# Nanobody design against a Spo0A homolog

The target was a Stage 0 sporulation protein A (Spo0A) homolog from a Lachnospiraceae bacterium, possibly a single domain of it. The modelled site spanned helices, a short strand and adjoining loops.

Target sequence: MPVRILVIDDEKPLLHMMTDTLHRVCSKQDEIVSFSSAKELRRCEDRHFDVAFIDVRLGNISGVTFAKELLKDSPKCNIIYVTADDTVQAGIFSTRPSGYILKPYTDEEIRAELDNLRYPVSK

Starting binder, a 123-residue nanobody: QVQLQESGGGLVQAGGSLRLTCALSERPDRFLPTGWFRQPPGKEREFVASLGRSGDSTHYTDSVKGRFTISRDNAENTLYLQMNSLKTEDTAVYYCAALELIRGRGGRLYEYWGQGTQVTVSS

A model of the two together, with the target as the first chain:
């Protein structure tokens, strides 16, 4: 089934690493949208996403703040946080994430998150 | 396997205080966050407060900020919610929760919930 997947990371090499991983593990029919900053959400015409891979630290804002904004338009979006350490985010609980991935990650870890989403994806 | 049990609820007059306790079967610092949710009468369960794995990172919903304090005692396997300046709007069943990420074949997010304790704030 085609899904629409958001990736956001303000560090472009890490953003490209995640998008490359998703191209390897996802269907060719799936749409992968990448943002290097939170501001791109307000410029986005279609703000509906089935899955979002969100770096916990996005420059001057937290990934939790971005996720709350995204959930206003996509309340059933499966939030998957990506972070370098596990101490950062007491606020993660408030966004009811589908997953939480520690860097460095493997293709298998990303595939497992996509196979175990909190909210169903269908179309 | 992971078990959580809340206690300390009850009836209290507005302006009063209560301290909720959550007994966990595991040390709280084994979890990504631990936290508290509440379910007001006739409403969906809502986030109240969470504490990060390190213990220094906290997050509160706006309506309780400055009045409620989350804390823990890792040696006693206990999570606390100190509730001060209680309002009738704080009336709810309060649940403690823990979020566990099991690294391995794909990170997996596990949610553990207590059975809840009733807090009733009378005017």
């Amino acid at each position: 089934m085609p899904v629409r997947i958001l990736v956001i990371d303000d560090e472009k090499p890490l953003l490209h690493m995640m998008t490359d991983t998703l191209h390897r593990v996802c269907s060719k029919q799936d749409e992968i949208v990448s943002f290097s900053s939170a501001k791109e959400l307000r410029r986005c015409e279609d703000r509906h996403f089935d899955v979002a891979f969100i770096d916990v630290r996005l420059g001057n804002i937290s990934g939790v703040t971005f996720a709350k904004e995204l959930l206003k338009d996509s309340p059933k979006c499966n939030i998957i946080y990506v972070t370098a350490d596990d101490t950062v985010q007491a606020g993660i609980f408030s966004t009811r994430p589908s997953g939480y991935i520690l860097k460095p990650y493997t293709d298998e870890e990303i595939r497992a998150e996509l196979d175990n989403l909190r909210y169903p994806v269908s179309k | 396997q992971v078990q959580l049990q809340e206690s300390g609820g009850g009836l209290v007059q507005a302006g009063g205080s209560l301290r909720l306790t959550c007994a966990l079967s595991e040390r709280p610092d084994r979890f990504l966050p631990t936290g508290w949710f509440r379910q007001p009468p006739g409403k969906e369960r809502e986030f109240v407060a969470s504490l990060g794995r390190s213990g220094d990172s906290t997050h509160y919903t706006d309506s309780v900020k400055g009045r409620f304090t989350i804390s823990r005692d890792n040696a006693e396997n206990t999570l606390y919610l100190q509730m001060n300046s209680l309002k009738t709007e704080d009336t709810a069943v309060y649940y403690c929760a823990a979020l566990e990420l099991i690294r391995g074949r794909g990170g997996r997010l596990y949610e553990y919930w207590g059975q809840g304790t009733q807090v009733t704030v009378s005017s």

Residues are numbered sequentially along each chain, without an antibody scheme. All structures and outcomes here were computed, and none was measured.

## The CDR1 and CDR3 loops

Round 1 tried G35S+A98V, in CDR1 and CDR3: a worse binder, by prediction. Both mutations enlarged small side chains, but neither the starting design nor the variant could be placed reliably on the target, so contacts offered no explanation. The pair was dropped.

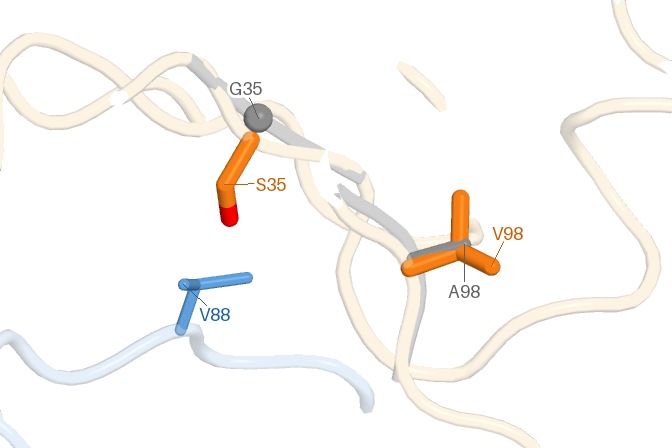
G35S+A98V near target Val88, with the old binder laid onto the new pose; close-ups show old side chains in gray, new ones in orange and target residues in blue. In every panel, a dashed line is a polar contact in that particular model; the text follows the consensus of the predictions, so the two can differ.

In round 2, modelling suggested that with L32G the binder gained affinity. A defined pose emerged, although the new CDR1 glycine made no consistent target contact. The benefit may have been indirect, through the shape or flexibility of the loop. L32G was kept.

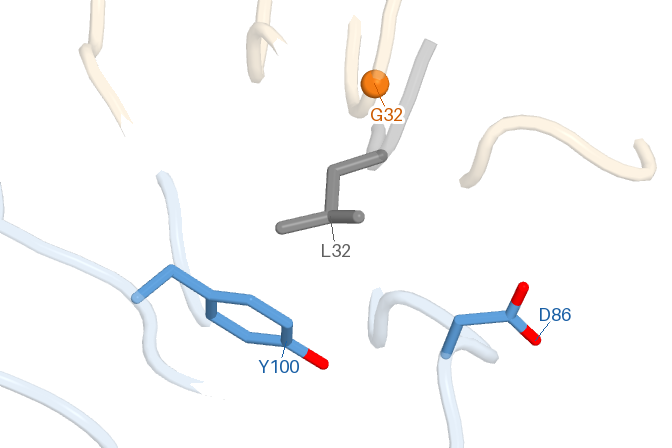
L32G with target Asp86 and Tyr100.

Against the best design so far, round 3's G106S variant was probably the stronger binder, and it was carried forward. In CDR3, Gly106 had grazed target Glu109, Ala112 and Glu113, whereas serine only brushed Ala112. These contacts did not explain the gain, though serine may have restrained the loop.

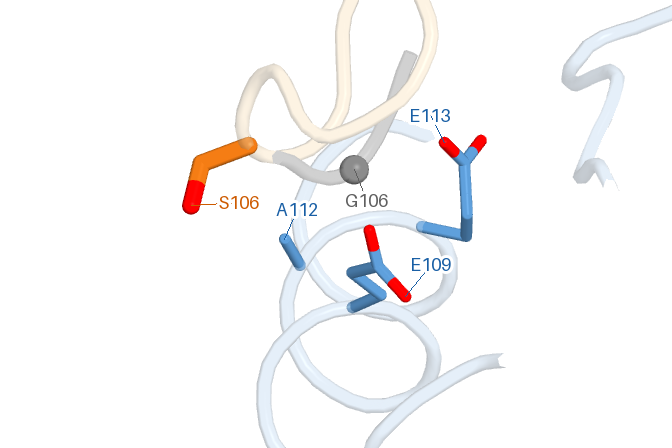
G106S with target Glu109, Ala112 and Glu113.

In round 4, G35P+R103Y was predicted to be highly detrimental to binding. Binder Gly35 had lightly touched target Phe93, and Arg103 in CDR3 had rested against target Leu102. The variant had no reliable pose and was discarded. Proline may have strained the backbone, but its effect could not be separated from the tyrosine's.

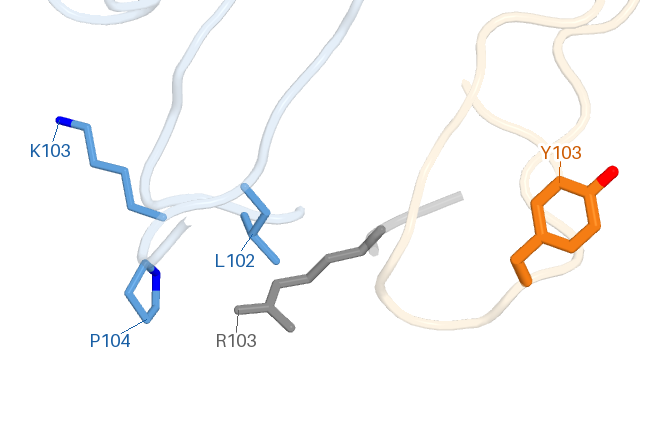
R103Y laid onto the earlier pose, with target Leu102, Lys103 and Pro104.

## Around target Ala90 and Phe93

Round 5 tried P33D in CDR1: a much worse predicted binder, which was set aside. Proline had packed against target Val88 and Phe93. Aspartate lay against Ile92 and Phe93 and hydrogen-bonded to the backbone from Gly91 to Phe93. Binder Arg103 and Glu111 gained packing on target Asp86 and Phe93, respectively, but binder Ser50 lost its hydrogen bond to Ala90 and its packing on Ala90 and Phe93. Those losses, and the cost of putting a charge against a nonpolar patch, probably outweighed the new bonds.

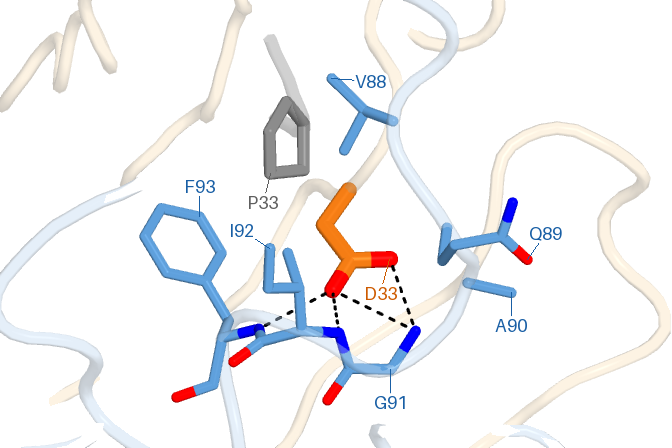
P33D with target Val88 through Phe93.

With P33V+S57N in round 6, the binder gained modelled affinity, and both mutations were kept. Val33 packed against target Ala90 and Phe93, keeping the position nonpolar. In CDR2, Asn57 preserved serine's hydrogen bond to the target Ala90 backbone, reached the Val88 backbone too, and packed on Ala90. Target Phe93 gained packing from binder Glu111 and lost it from Ser50. The longer amide plausibly suited this exposed backbone, though neither mutation was tested alone.

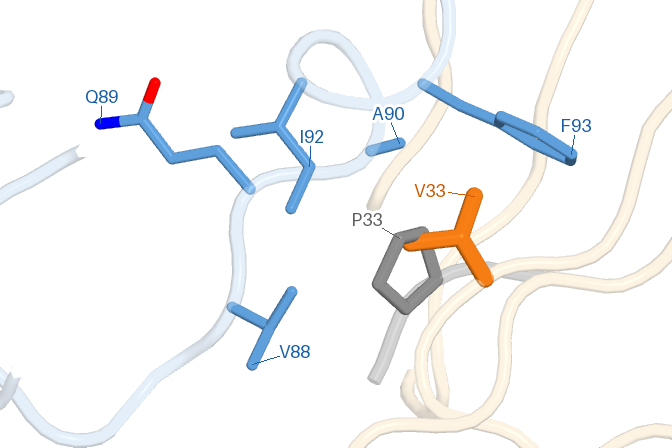
P33V with target Val88, Gln89, Ala90, Ile92 and Phe93.

Compared with the best design so far, round 7's H59G+G107H+E111I variant was probably a far weaker binder. His59 in CDR2 had hydrogen-bonded to target Lys68 and packed on Ala90 and Gly91. In CDR3, the Gly107 backbone had bonded to target Glu113, while Glu111 had formed salt bridges with Arg96 and Arg118. The variant could not be placed with confidence and was dropped. Removing the polar side chains or crowding position 107 could each have been responsible.

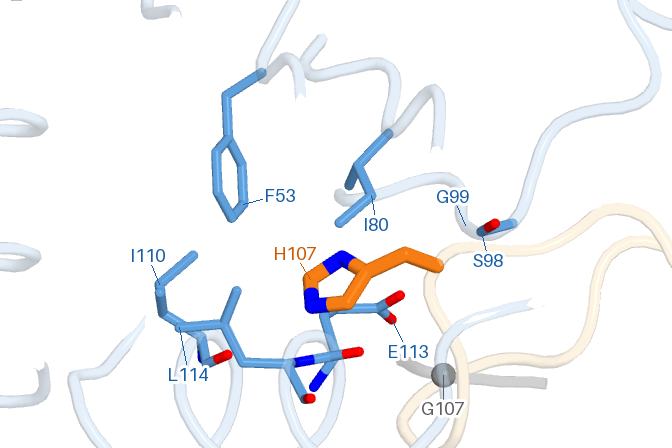
G107H laid onto the earlier pose, with target Phe53, Ile80, Ser98, Gly99, Ile110, Glu113 and Leu114.

In round 8, A98I was predicted to harm binding severely and was rejected. At this position near the base of CDR3, alanine and isoleucine both only grazed target Phe93. Binder Val33 gained packing on target Val88, as did Ser50 on Phe93, but Asn57 lost its hydrogen bond to Ala90. The branched side chain may have shifted the surrounding loops, which would also fit the result with valine in round 1.

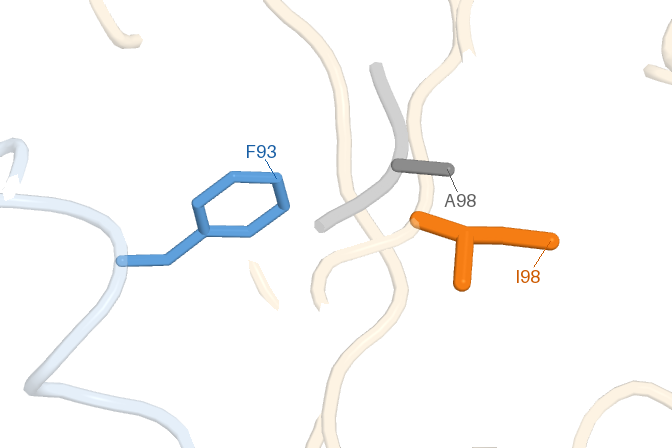
A98I with target Phe93.

## Along the target strand

Round 9 tried L109F in CDR3: a worse binder in the model, so leucine stayed. It had lain against target Pro97, Ser98 and Gly99. Phenylalanine kept Pro97 and Gly99 and reached Ile92 and Tyr100, but gave up Ser98. Despite its wider reach, the rigid ring may have fitted this stretch less well.

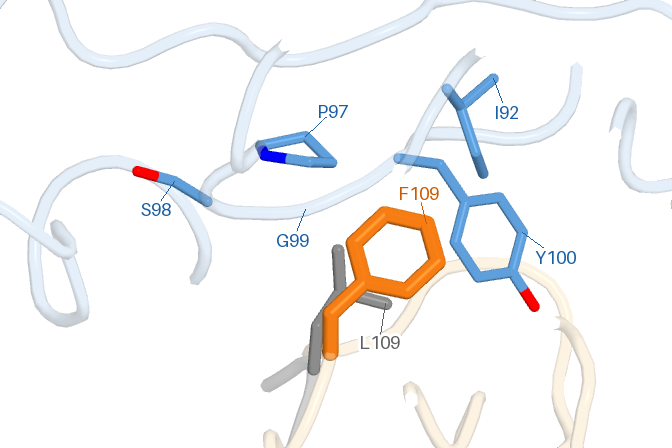
L109F with target Ile92 and Pro97 through Tyr100.

Modelling of round 10 suggested that A98P+L101K+G107R cost the binder much of its affinity. Before these CDR3 mutations, Ala98 had brushed target Phe93, Leu101 had packed on Val88 and Tyr100, and the Gly107 backbone had bonded to Glu113. No dependable pose remained, and the set was discarded. Possible causes included backbone distortion by proline, a charge at a hydrophobic contact, and bulk in place of glycine.

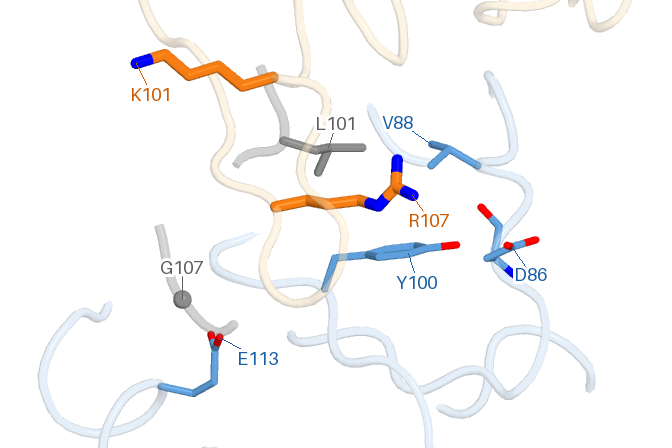
G107R+L101K laid onto the earlier pose, with target Asp86, Val88, Tyr100 and Glu113.

## The CDR2 and CDR3 sides of the site

Round 11's G35L+S50N variant was expected to bind far more weakly than the best design so far, and was not kept. Binder Gly35 had sat at the edge of target Phe93, while Ser50 in CDR2 had packed on Ala90 and hydrogen-bonded to its backbone. With both enlarged the pose became uncertain, perhaps because space there was tight.

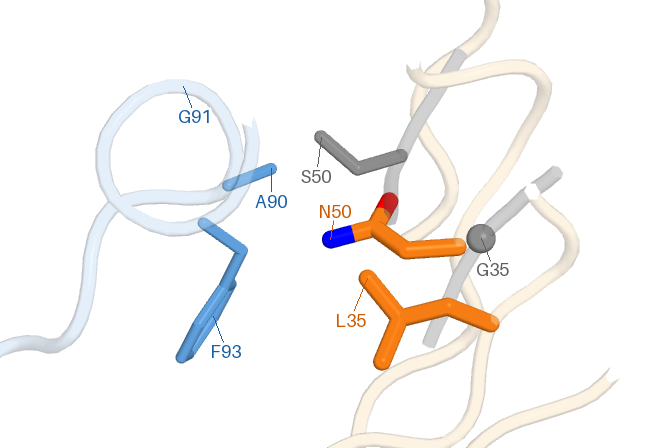
G35L+S50N with target Ala90, Gly91 and Phe93.

Applied alone in round 12, S50L was predicted to be strongly detrimental to binding. Leucine added bulk and removed the hydroxyl suited to bonding with the target Ala90 backbone. Either change might explain why no reliable pose was found. Serine was retained.

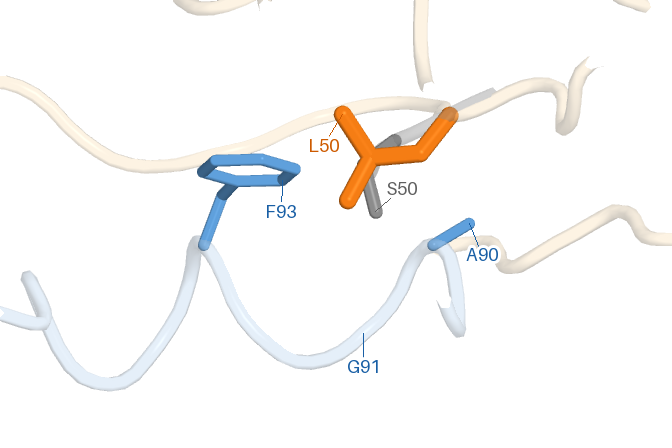
S50L with target Ala90, Gly91 and Phe93.

Round 13 tried G32L+R108H: a far better predicted binder, which became the best design so far. The restored Leu32 packed against target Val88, which glycine had only skimmed. In CDR3, Arg108 had packed on and hydrogen-bonded to target Asn116. His108 kept that packing, bonded to the backbones of Ser98 and Asn116, and used its own backbone to bond to Glu113.

Elsewhere, binder Leu99 gained packing on target Pro97, Arg105 a salt bridge with Asp86, and Ser106 a hydrogen bond to the Tyr100 backbone. The more compact histidine may have let CDR3 settle along the strand, but the credit belonged to the pair. Since removing Leu32 had helped in round 2, its value may have depended on the surrounding sequence.

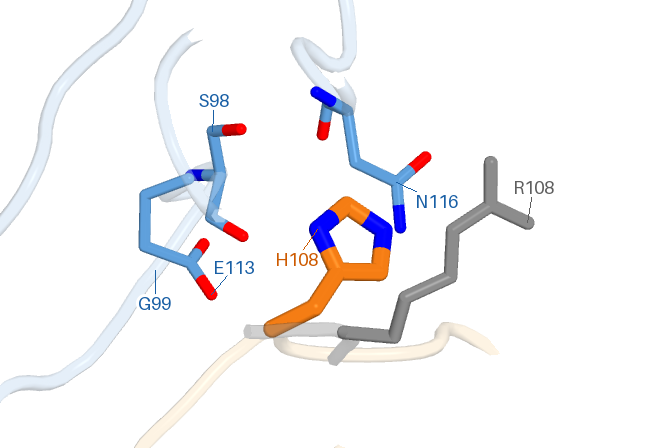
R108H with target Ser98, Gly99, Glu113 and Asn116.

In round 14, modelling indicated that S50Y caused a large loss of affinity, and it was rejected. Serine's packing and hydrogen bond at target Ala90 gave way to an unresolved pose. Tyrosine also carries a hydroxyl, but at the end of a large ring. Taken with asparagine and leucine, it suggested that this position needed a small side chain.

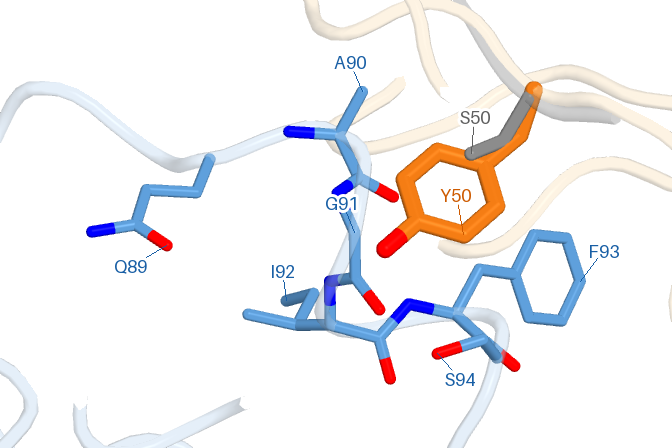
S50Y laid onto the earlier pose, with target Gln89 through Ser94.

Against the best design so far, round 15's T34M+I102P+R103G variant was probably the stronger binder, and it was kept. Met34 in CDR1 only grazed target Phe93, as threonine had, and CDR3 positions 102 and 103 made no lasting target contact before or after. Binder Ser106 lost its bond to the target Tyr100 backbone. The contacts did not account for the gain, although proline followed by glycine may have favored a useful turn.

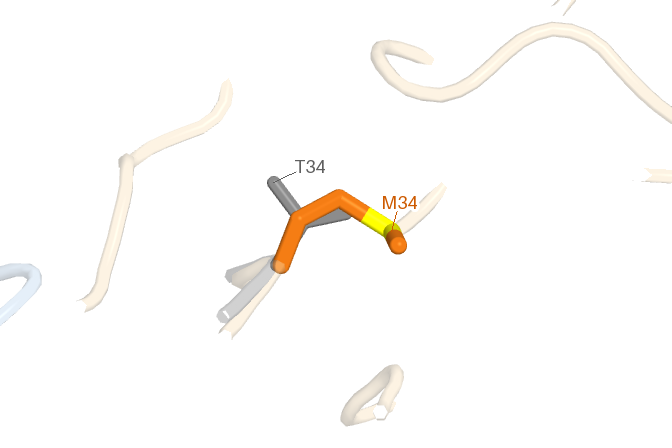
T34M, with no target residue near enough to be drawn.

## The whole interface

The best design overall came from round 15 and was predicted to bind far better than the start, in a confidently modelled pose. It carried P33V+T34M+S57N+I102P+R103G+G106S+R108H, with position 32 back to leucine.

Final sequence: QVQLQESGGGLVQAGGSLRLTCALSERPDRFLVMGWFRQPPGKEREFVASLGRSGDNTHYTDSVKGRFTISRDNAENTLYLQMNSLKTEDTAVYYCAALELPGGRSGHLYEYWGQGTQVTVSS

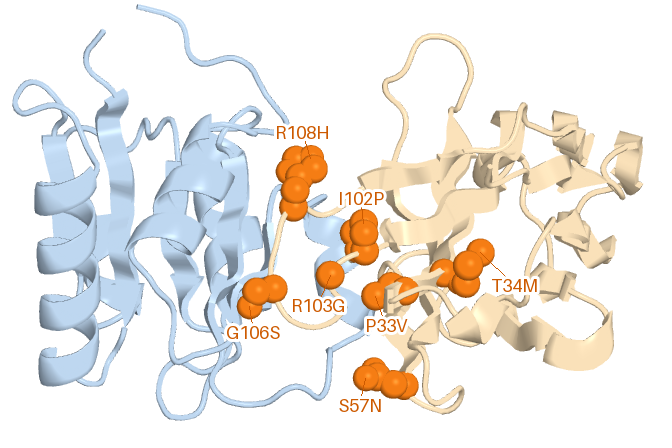
The final complex, with the target in pale blue, the binder in pale orange and side chains that differ from the start as orange spheres.

The predictions favored a nonpolar surround for target Phe93, supplied by binder Val33, Ala97, Leu99 and the framework residues Phe37 and Phe47. Nearby, binder Leu32 covered target Val88 and Leu101 covered Tyr100. CDR2 added polar contacts: a small Ser50 bonded to the target Ala90 backbone, Asn57 to the Val88 and Ala90 backbones, and His59 to Lys68.

In CDR3, they favored Ser106, Gly107, His108 and Leu109 hydrogen-bonding to the target backbone along Ser98 to Leu102, with leucine preferred over phenylalanine at 109. Complementary charges flanked this run, pairing binder Arg105 with target Asp86, and binder Glu111 with target Arg96 and Arg118.

They disfavored aspartate at binder position 33 and larger side chains at 50 and 98. Replacing Gly35 or Gly107 also fared poorly, though this was only tried alongside other mutations. The safest course by these predictions was to keep those small residues small and keep charge out of the hydrophobic contacts.